The target is a bacterial 3-dehydroquinate dehydratase: MHIKIINGANLNFLGIREPHIYGNTSLVDLENTISEHANKTQTDVSFFQSNVEGEIINCIQECYHQKIDGIIINPGAFTHYSYAISDAIKSVAIPIVEVHISNIYTREEFRRHSVTANACVGAITGLGMAGYILALDYFKLM

The starting design is an 82-residue minibinder: DLFEKLKKSAIEVLNDFDYEIFEAGANVSIEDFKKELEKAGLSSDYLKAFDDPDKYGVISVKTKLKNGKTAYITPAIFRKDQ

Folding the sequences together gives this model.
Amino acid sequence: MHIKIINGANLNFLGIREPHIYGNTSLVDLENTISEHANKTQTDVSFFQSNVEGEIINCIQECYHQKIDGIIINPGAFTHYSYAISDAIKSVAIPIVEVHISNIYTREEFRRHSVTANACVGAITGLGMAGYILALDYFKLM
Amino acid sequence: DLFEKLKKSAIEVLNDFDYEIFEAGANVSIEDFKKELEKAGLSSDYLKAFDDPDKYGVISVKTKLKNGKTAYITPAIFRKDQ
Repeated sequence: MHIKIINGANLNFLGIREPHIYGNTSLVDLENTISEHANKTQTDVSFFQSNVEGEIINCIQECYHQKIDGIIINPGAFTHYSYAISDAIKSVAIPIVEVHISNIYTREEFRRHSVTANACVGAITGLGMAGYILALDYFKLM
Repeated sequence: DLFEKLKKSAIEVLNDFDYEIFEAGANVSIEDFKKELEKAGLSSDYLKAFDDPDKYGVISVKTKLKNGKTAYITPAIFRKDQ
């Protein structure tokens, strides 16, 4: 089973930006943690991060062509306004789980709205990096 | 029972990330989870994203970081029909 991990806007700045919200762990540390868990469960993982909306869309579509079994996506700020990403998610016959590191229920009003979550088979919020691990376990258990 | 397995997974994963779990529910309805958020003084606006709430279940977890910080009620929301 091959799962693609897609991190959107500003996720390349994990460990730098707003550590009181996102923690001190880098994107590389996150990827290593996900890979260690995937190895224990005999799951193949690959990673993609971009700040460019169109590159995320292209990555989702490439997952369809490569016959990727599942996607874990944290779109970053695109979550709140990118109908283009939402349409890309709906267009592929791949189960997709949305993840947010922070607890969006306590954040600014605009962050409490998602245009992408209803296109996904699940959404996990506020568990930090553990949210990615739970999403990986979802694909193993389904 | 997928939701019970997901709850067990969430408990195991959160223990590995230095969370302490006080309460966990499997397959909580979106309506009941909305009530939990409201009792905690938290917004339920994100739940509007799920336009057919009967199709979803919630893994509801109440946690505290082992280093003494209080965490929030946190959800993992999944479709029932997949």

The site has three parts. The binder's first helix lies along the target helix spanning Met129 to Leu141. Its third strand pairs with the target's stretch from Val121 to Thr125. Its second and third helices meet the region around the target's Tyr105 and Arg112. All structures and binding effects described here are computed predictions, and none has been measured. Each trial makes one swap in the current lead, which at first is the starting design.

Problem: The binder's Phe17, in the first helix, rests against the target's Met129, Ala130 and Ile133. What does Phe17→Pro do?

Solution: Predicted binding is greatly reduced. Proline keeps no stable contact, and distant polar links to the target's Arg112 and Glu98 disappear too. Removing a large ring from a hydrophobic patch and straining the helix with proline could both contribute.

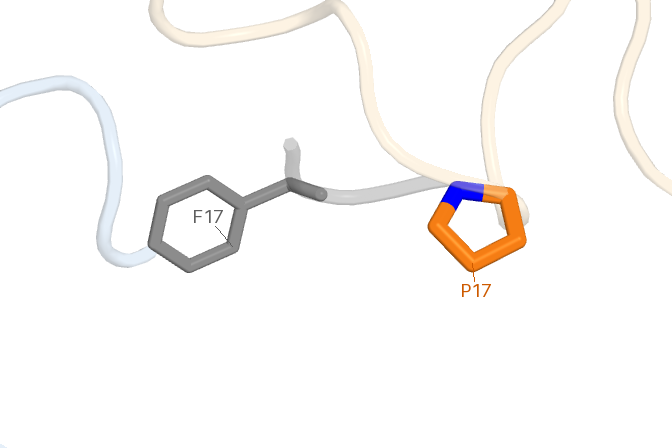
Phe17→Pro, with the old binder laid onto the new pose and no target residue near enough to draw; close-ups show the old side chain gray, the new one orange and target residues blue. In every panel, a dashed line is a polar contact in that particular model; a bond that most other predictions lack is treated as absent in the text.

Problem: One turn earlier, the binder's Val13 touches the target's Ala130 and Ile133. How does Val13→Ile fare?

Solution: The swap leaves predicted binding essentially unchanged. Isoleucine keeps these contacts and reaches the target's Leu134, while the binder's Phe33 meets the target's Tyr105. Valine probably fills this spot well enough already, and it stays.

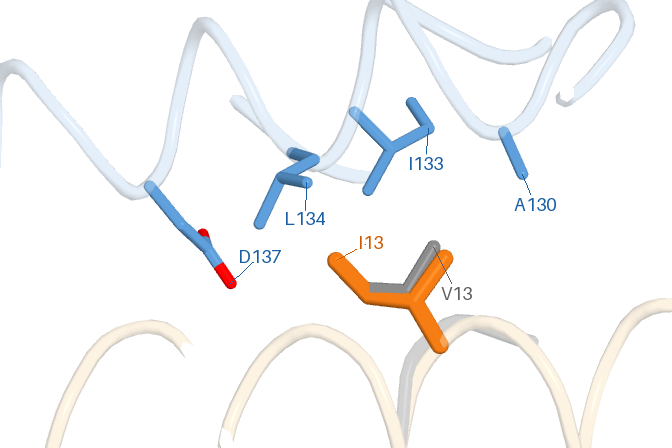
Val13→Ile beside the target's Ala130, Ile133, Leu134 and Asp137.

Problem: In the binder's second helix, Leu37 leans on the target's Tyr105. What follows from Leu37→Phe?

Solution: Predicted binding is about the same. Phenylalanine meets the same tyrosine and finds no new partner, suggesting that either hydrophobic side chain serves. Leucine is retained.

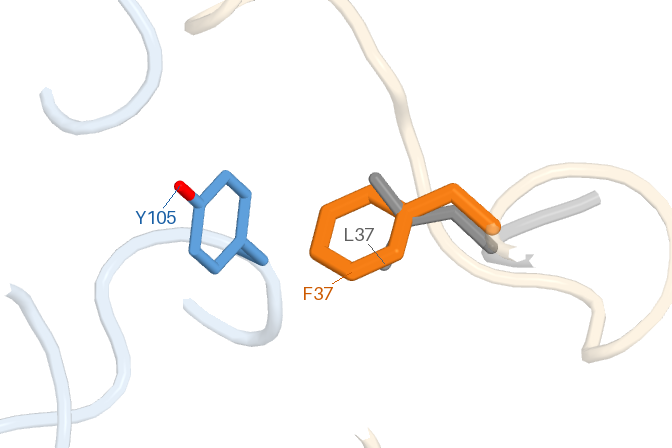
Leu37→Phe beside the target's Tyr105.

Problem: The binder's loop residue Asp51 grazes the target's Asn118. What is the effect of Asp51→Gly?

Solution: There is no clear change in predicted binding. Glycine makes no lasting contact, so the light touch of aspartate apparently adds little in this design. The current lead keeps Asp51.

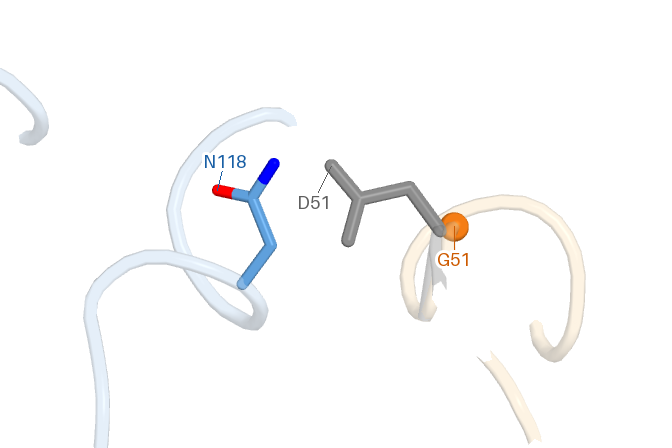
Asp51→Gly near the target's Asn118.

Problem: Gln82, at the binder's C-terminus, brushes the target's Tyr138. What happens with Gln82→Trp?

Solution: Predicted binding is unchanged, although tryptophan settles against the target's Pro95, Val121 and Met142. A chain end may be too mobile to profit from the extra hydrophobic contact. The swap is not kept.

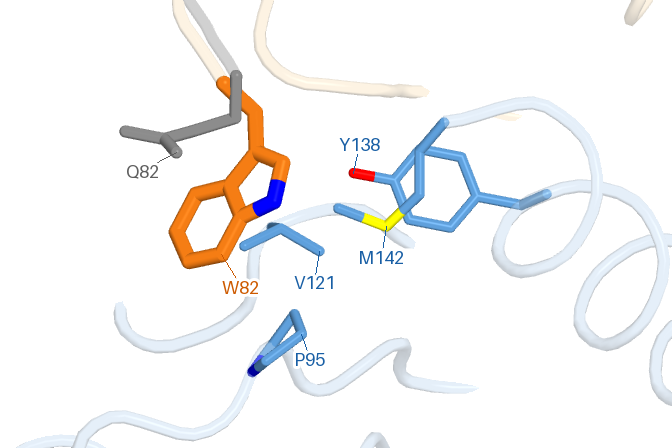
Gln82→Trp with the target's Pro95, Val121, Tyr138 and Met142.

Problem: Pro75, in the binder's third strand, touches the target's Tyr105 and shares a backbone hydrogen bond with its Thr125. What does Pro75→Ser do?

Solution: Predicted binding is improved, and this design becomes the current lead. Serine preserves both interactions and adds a hydrogen bond to Tyr105. Elsewhere, the binder's Ile73 backbone bonds to the target's Asn103, its Asp51 bonds to Asn118 and its Phe33 meets Tyr105, while its Tyr46 lets go of Glu98 and Thr125. The new hydroxyl probably helps, as may freeing the strand from proline's rigid ring.

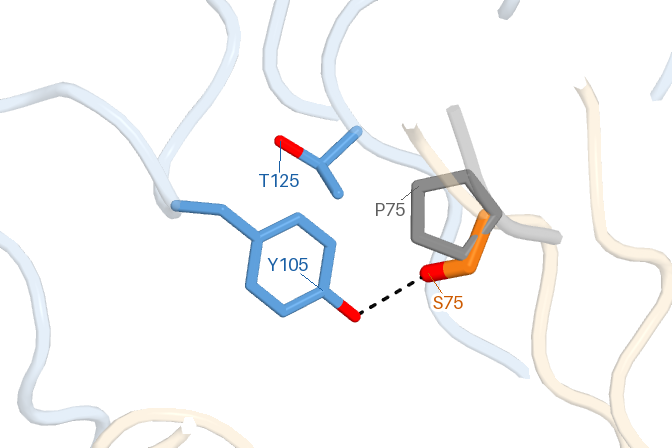
Pro75→Ser with the target's Tyr105 and Thr125.

Problem: Tyr46, in the binder's third helix, nestles among the target's Ile104, Tyr105, Arg112 and Ser114, with a backbone hydrogen bond to Arg112. How does Tyr46→Phe compare?

Solution: Predicted binding holds steady. Phenylalanine keeps the backbone bond and most of the packing, trading side-chain contact with Arg112 for the target's Ala117 and Ala123. The hydroxyl therefore seems dispensable, though tyrosine remains in the current lead.

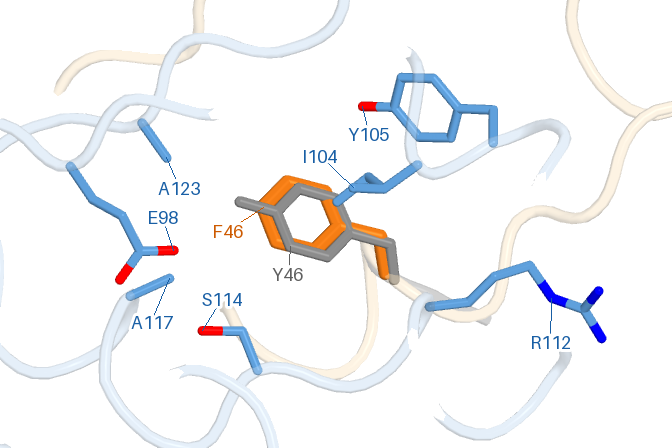
Tyr46→Phe among the target's Glu98, Ile104, Tyr105, Arg112, Ser114, Ala117 and Ala123.

Problem: In the same helix, the binder's Ala49 lightly touches the target's Ser114, Ala117 and Asn118. What comes of Ala49→Gln?

Solution: The result is no real change in predicted binding. Glutamine hydrogen-bonds to Ser114 and gains a backbone-mediated bond with Asn118. However, the binder's Phe50 loses the target's Ala123 and its Asp51 loses the bond to Asn118, so gains and losses may cancel. Alanine stays.

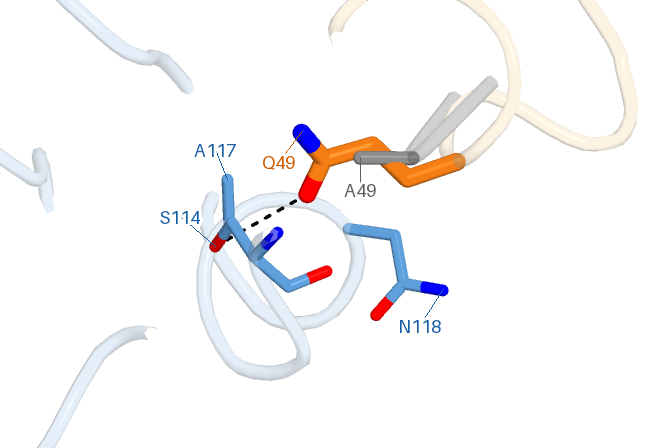
Ala49→Gln with the target's Ser114, Ala117 and Asn118.

Problem: Tyr72, in the binder's third strand, skims the target's Asn103 and Gly126. What does Tyr72→His do?

Solution: Predicted binding is effectively unchanged, and the swap is dropped. Histidine makes only faint contact with Asn103. Neither ring appears to carry much of the interface.

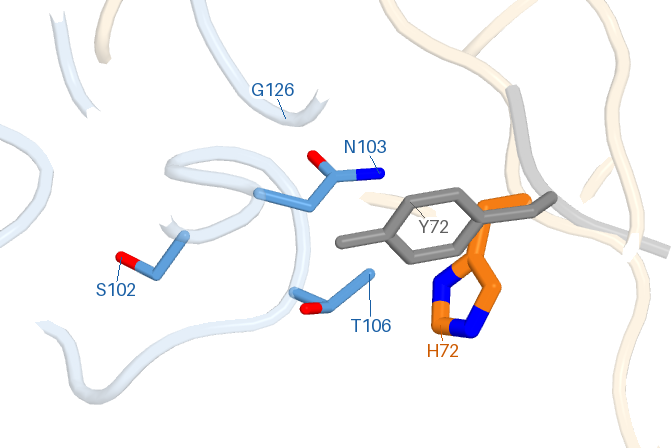
Tyr72→His near the target's Ser102, Asn103, Thr106 and Gly126.

Problem: At the other end of that strand, the binder's Arg79 lies against the target's Val121 and pairs with its backbone. What is the outcome of Arg79→Met?

Solution: Predicted binding is sharply reduced. Methionine leaves Val121 and turns up beside the target's Leu127. The binder's Phe17, Leu47 and Asp51 also lose their links to the target's Ile133, Tyr105 and Asn118, respectively. This suggests that the strand pairing is disrupted, but the contacts do not explain why a backbone interaction should depend on arginine.

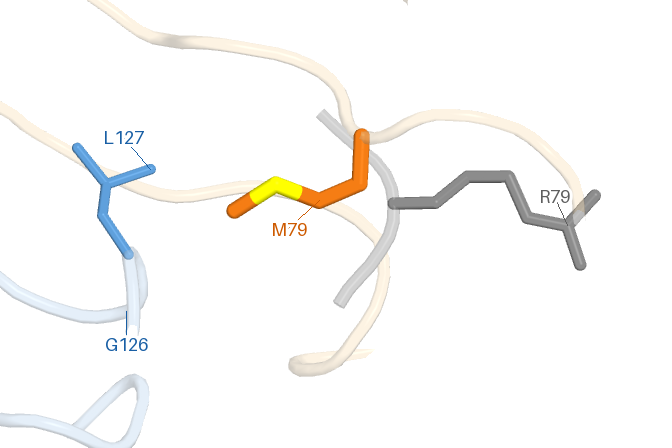
Arg79→Met with the target's Gly126 and Leu127, the old binder laid onto the new pose.

Problem: Midway along the strand, the binder's Ile77 pairs with the backbone of the target's Ala123. How does Ile77→Lys fare?

Solution: The swap reduces predicted binding. Lysine keeps the pairing and hydrogen-bonds to the target's Tyr105, and the binder's Ser43 and Tyr46 gain contacts. Yet the binder's Thr74 loses its bond to the target's Thr125 backbone, and its Ser75 no longer sits snugly against Tyr105. A branched hydrophobic residue probably supports this strand better than a flexible, charged one.

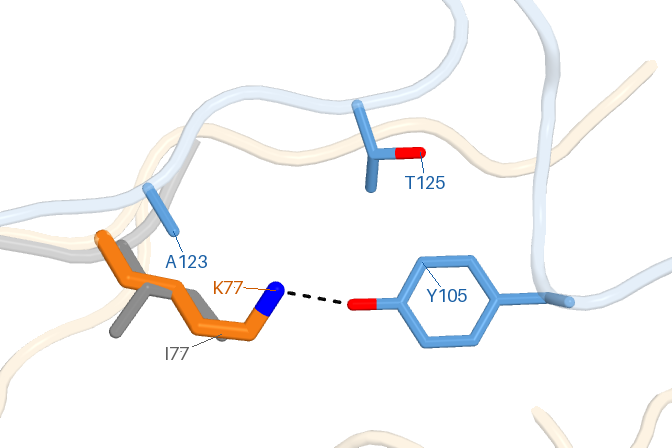
Ile77→Lys with the target's Tyr105, Ala123 and Thr125.

Problem: Tyr56, in the binder's second strand, just reaches the target's Asn118. What follows from Tyr56→Trp?

Solution: Predicted binding is improved, so Trp56 joins Ser75 in the current lead. Tryptophan brushes a wider area, covering the target's Ala117, Asn118, Cys120, Val121 and Gly122. The broader ring may fit this surface better, though such light contacts only partly explain the gain.

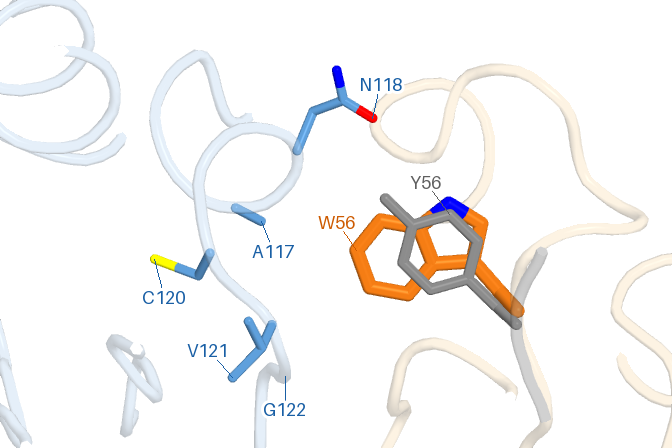
Tyr56→Trp with the target's Ala117, Asn118, Cys120, Val121 and Gly122.

Problem: The binder's Tyr46 still sits among the target's Ile104, Tyr105, Arg112 and Ser114, bonded to the Arg112 backbone. What does Tyr46→Glu do?

Solution: A large reduction in predicted binding follows, and the binder shifts on the target. Glutamate touches only the target's His113. The binder's Ser43, Phe17 and Tyr19 lose their links to the target's Arg112, Thr33 and Leu127, respectively. Since phenylalanine is tolerated, the pocket probably needs a bulky ring, and a negative charge may also sit poorly near the target's Glu98.

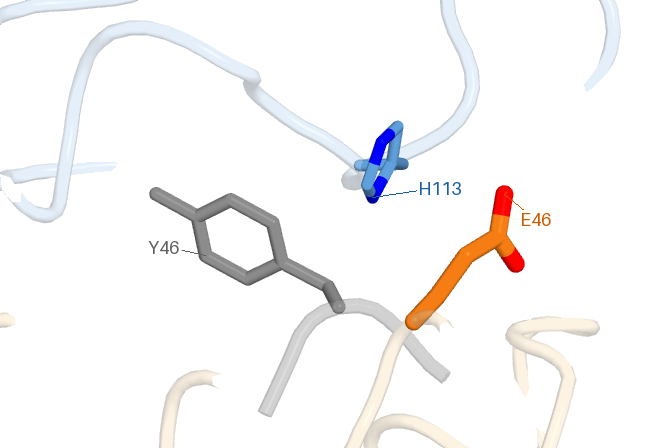
Tyr46→Glu with the target's His113, the old binder laid onto the new pose.

Problem: Leu2, at the start of the binder's first helix, rests on the target's Leu141. What happens with Leu2→Tyr?

Solution: Predicted binding is reduced, so leucine stays. Tyrosine only grazes the target's Tyr138 and Leu141. Its flat ring likely fits less closely than one leucine does against another.

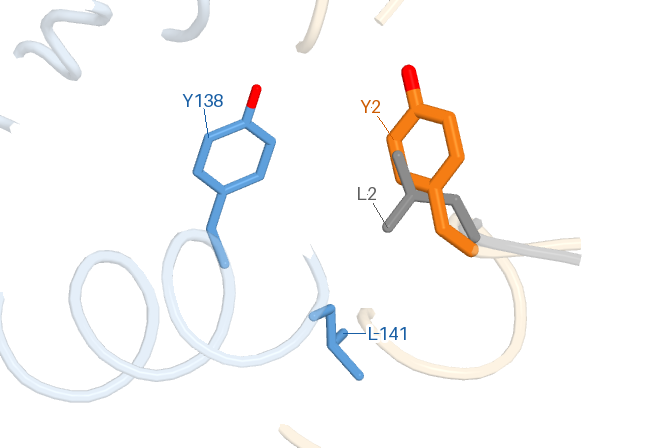
Leu2→Tyr with the target's Tyr138 and Leu141.

Problem: The binder's Ser75 touches and hydrogen-bonds to the target's Tyr105, and pairs with the Thr125 backbone. With Trp56 present, what does Ser75→Pro do?

Solution: Restoring proline reduces predicted binding. The packing and backbone pairing survive, but the bond to Tyr105 goes. So do bonds from the binder's Tyr72, Ile73 and Thr74 to the target's Gly126, Asn103 and Thr125, although the binder's Tyr46 regains Glu98 and Thr125. Serine stays, and it appears to help seat the neighboring stretch of strand.

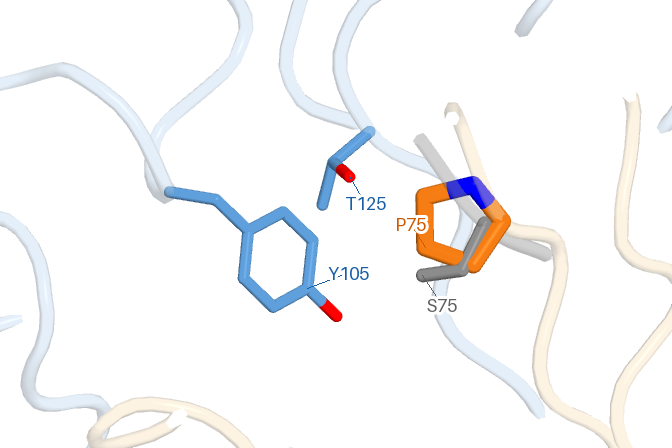
Ser75→Pro with the target's Tyr105 and Thr125.

Problem: The binder's Trp56 lies lightly over the target's Ala117, Asn118 and Cys120 to Gly122. What is the effect of Trp56→Leu?

Solution: With leucine, predicted binding is reduced, and tryptophan is retained. Leucine holds no consistent contact, while the binder's Phe17 and Tyr19 lose the target's Thr33 and Leu127. Tryptophan outperforms both tyrosine and leucine, suggesting that reach and ring area matter more than hydrophobicity alone.

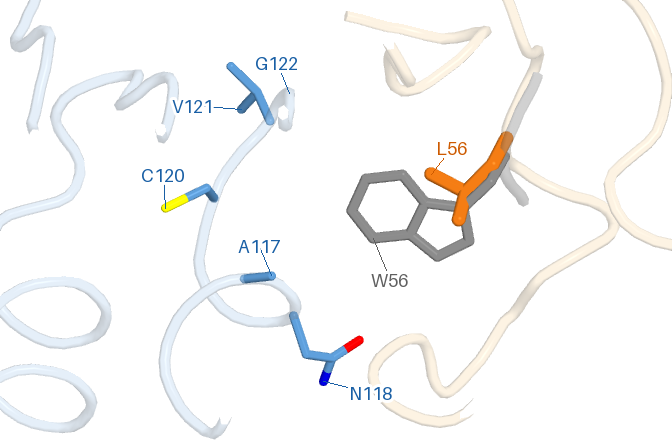
Trp56→Leu with the target's Ala117, Asn118, Cys120, Val121 and Gly122.

The best design overall carries Tyr56→Trp + Pro75→Ser. Its predicted binding is greatly improved over the start, and its interface is modelled with confidence: DLFEKLKKSAIEVLNDFDYEIFEAGANVSIEDFKKELEKAGLSSDYLKAFDDPDKWGVISVKTKLKNGKTAYITSAIFRKDQ

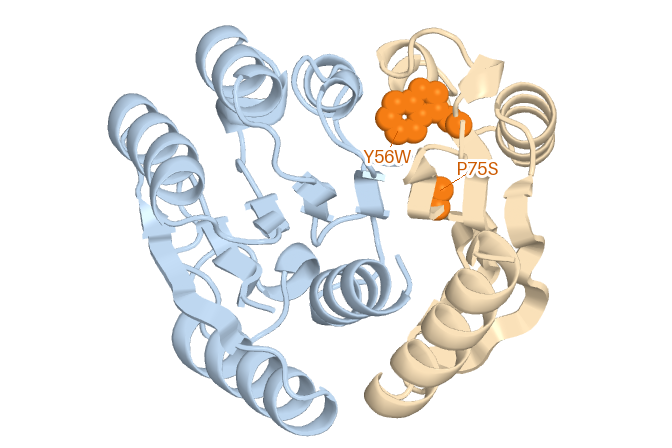
The whole final complex, with the target pale blue, the binder pale orange and side chains that differ from the start as orange spheres.

Along the target's Met129 to Leu141 helix, the predictions favor a hydrophobic binder face, with leucine at position 2, valine or isoleucine at 13 and phenylalanine at 17. Against the target's Val121 to Thr125, they favor a well-paired binder strand with serine at 75 bonding to the target's Tyr105, isoleucine at 77 and arginine at 79. They also favor tyrosine or phenylalanine at binder position 46, in the pocket by the target's Ile104 and Tyr105, and tryptophan at 56, near the target's Asn118.

Binder positions 37, 49, 51, 72 and 82 tolerate the swaps tried, and extra contacts alone bring no assured gain. The predictions argue against proline at 17 or 75, charged replacements at 46 or 77, methionine at 79, tyrosine at 2 and a smaller side chain at 56.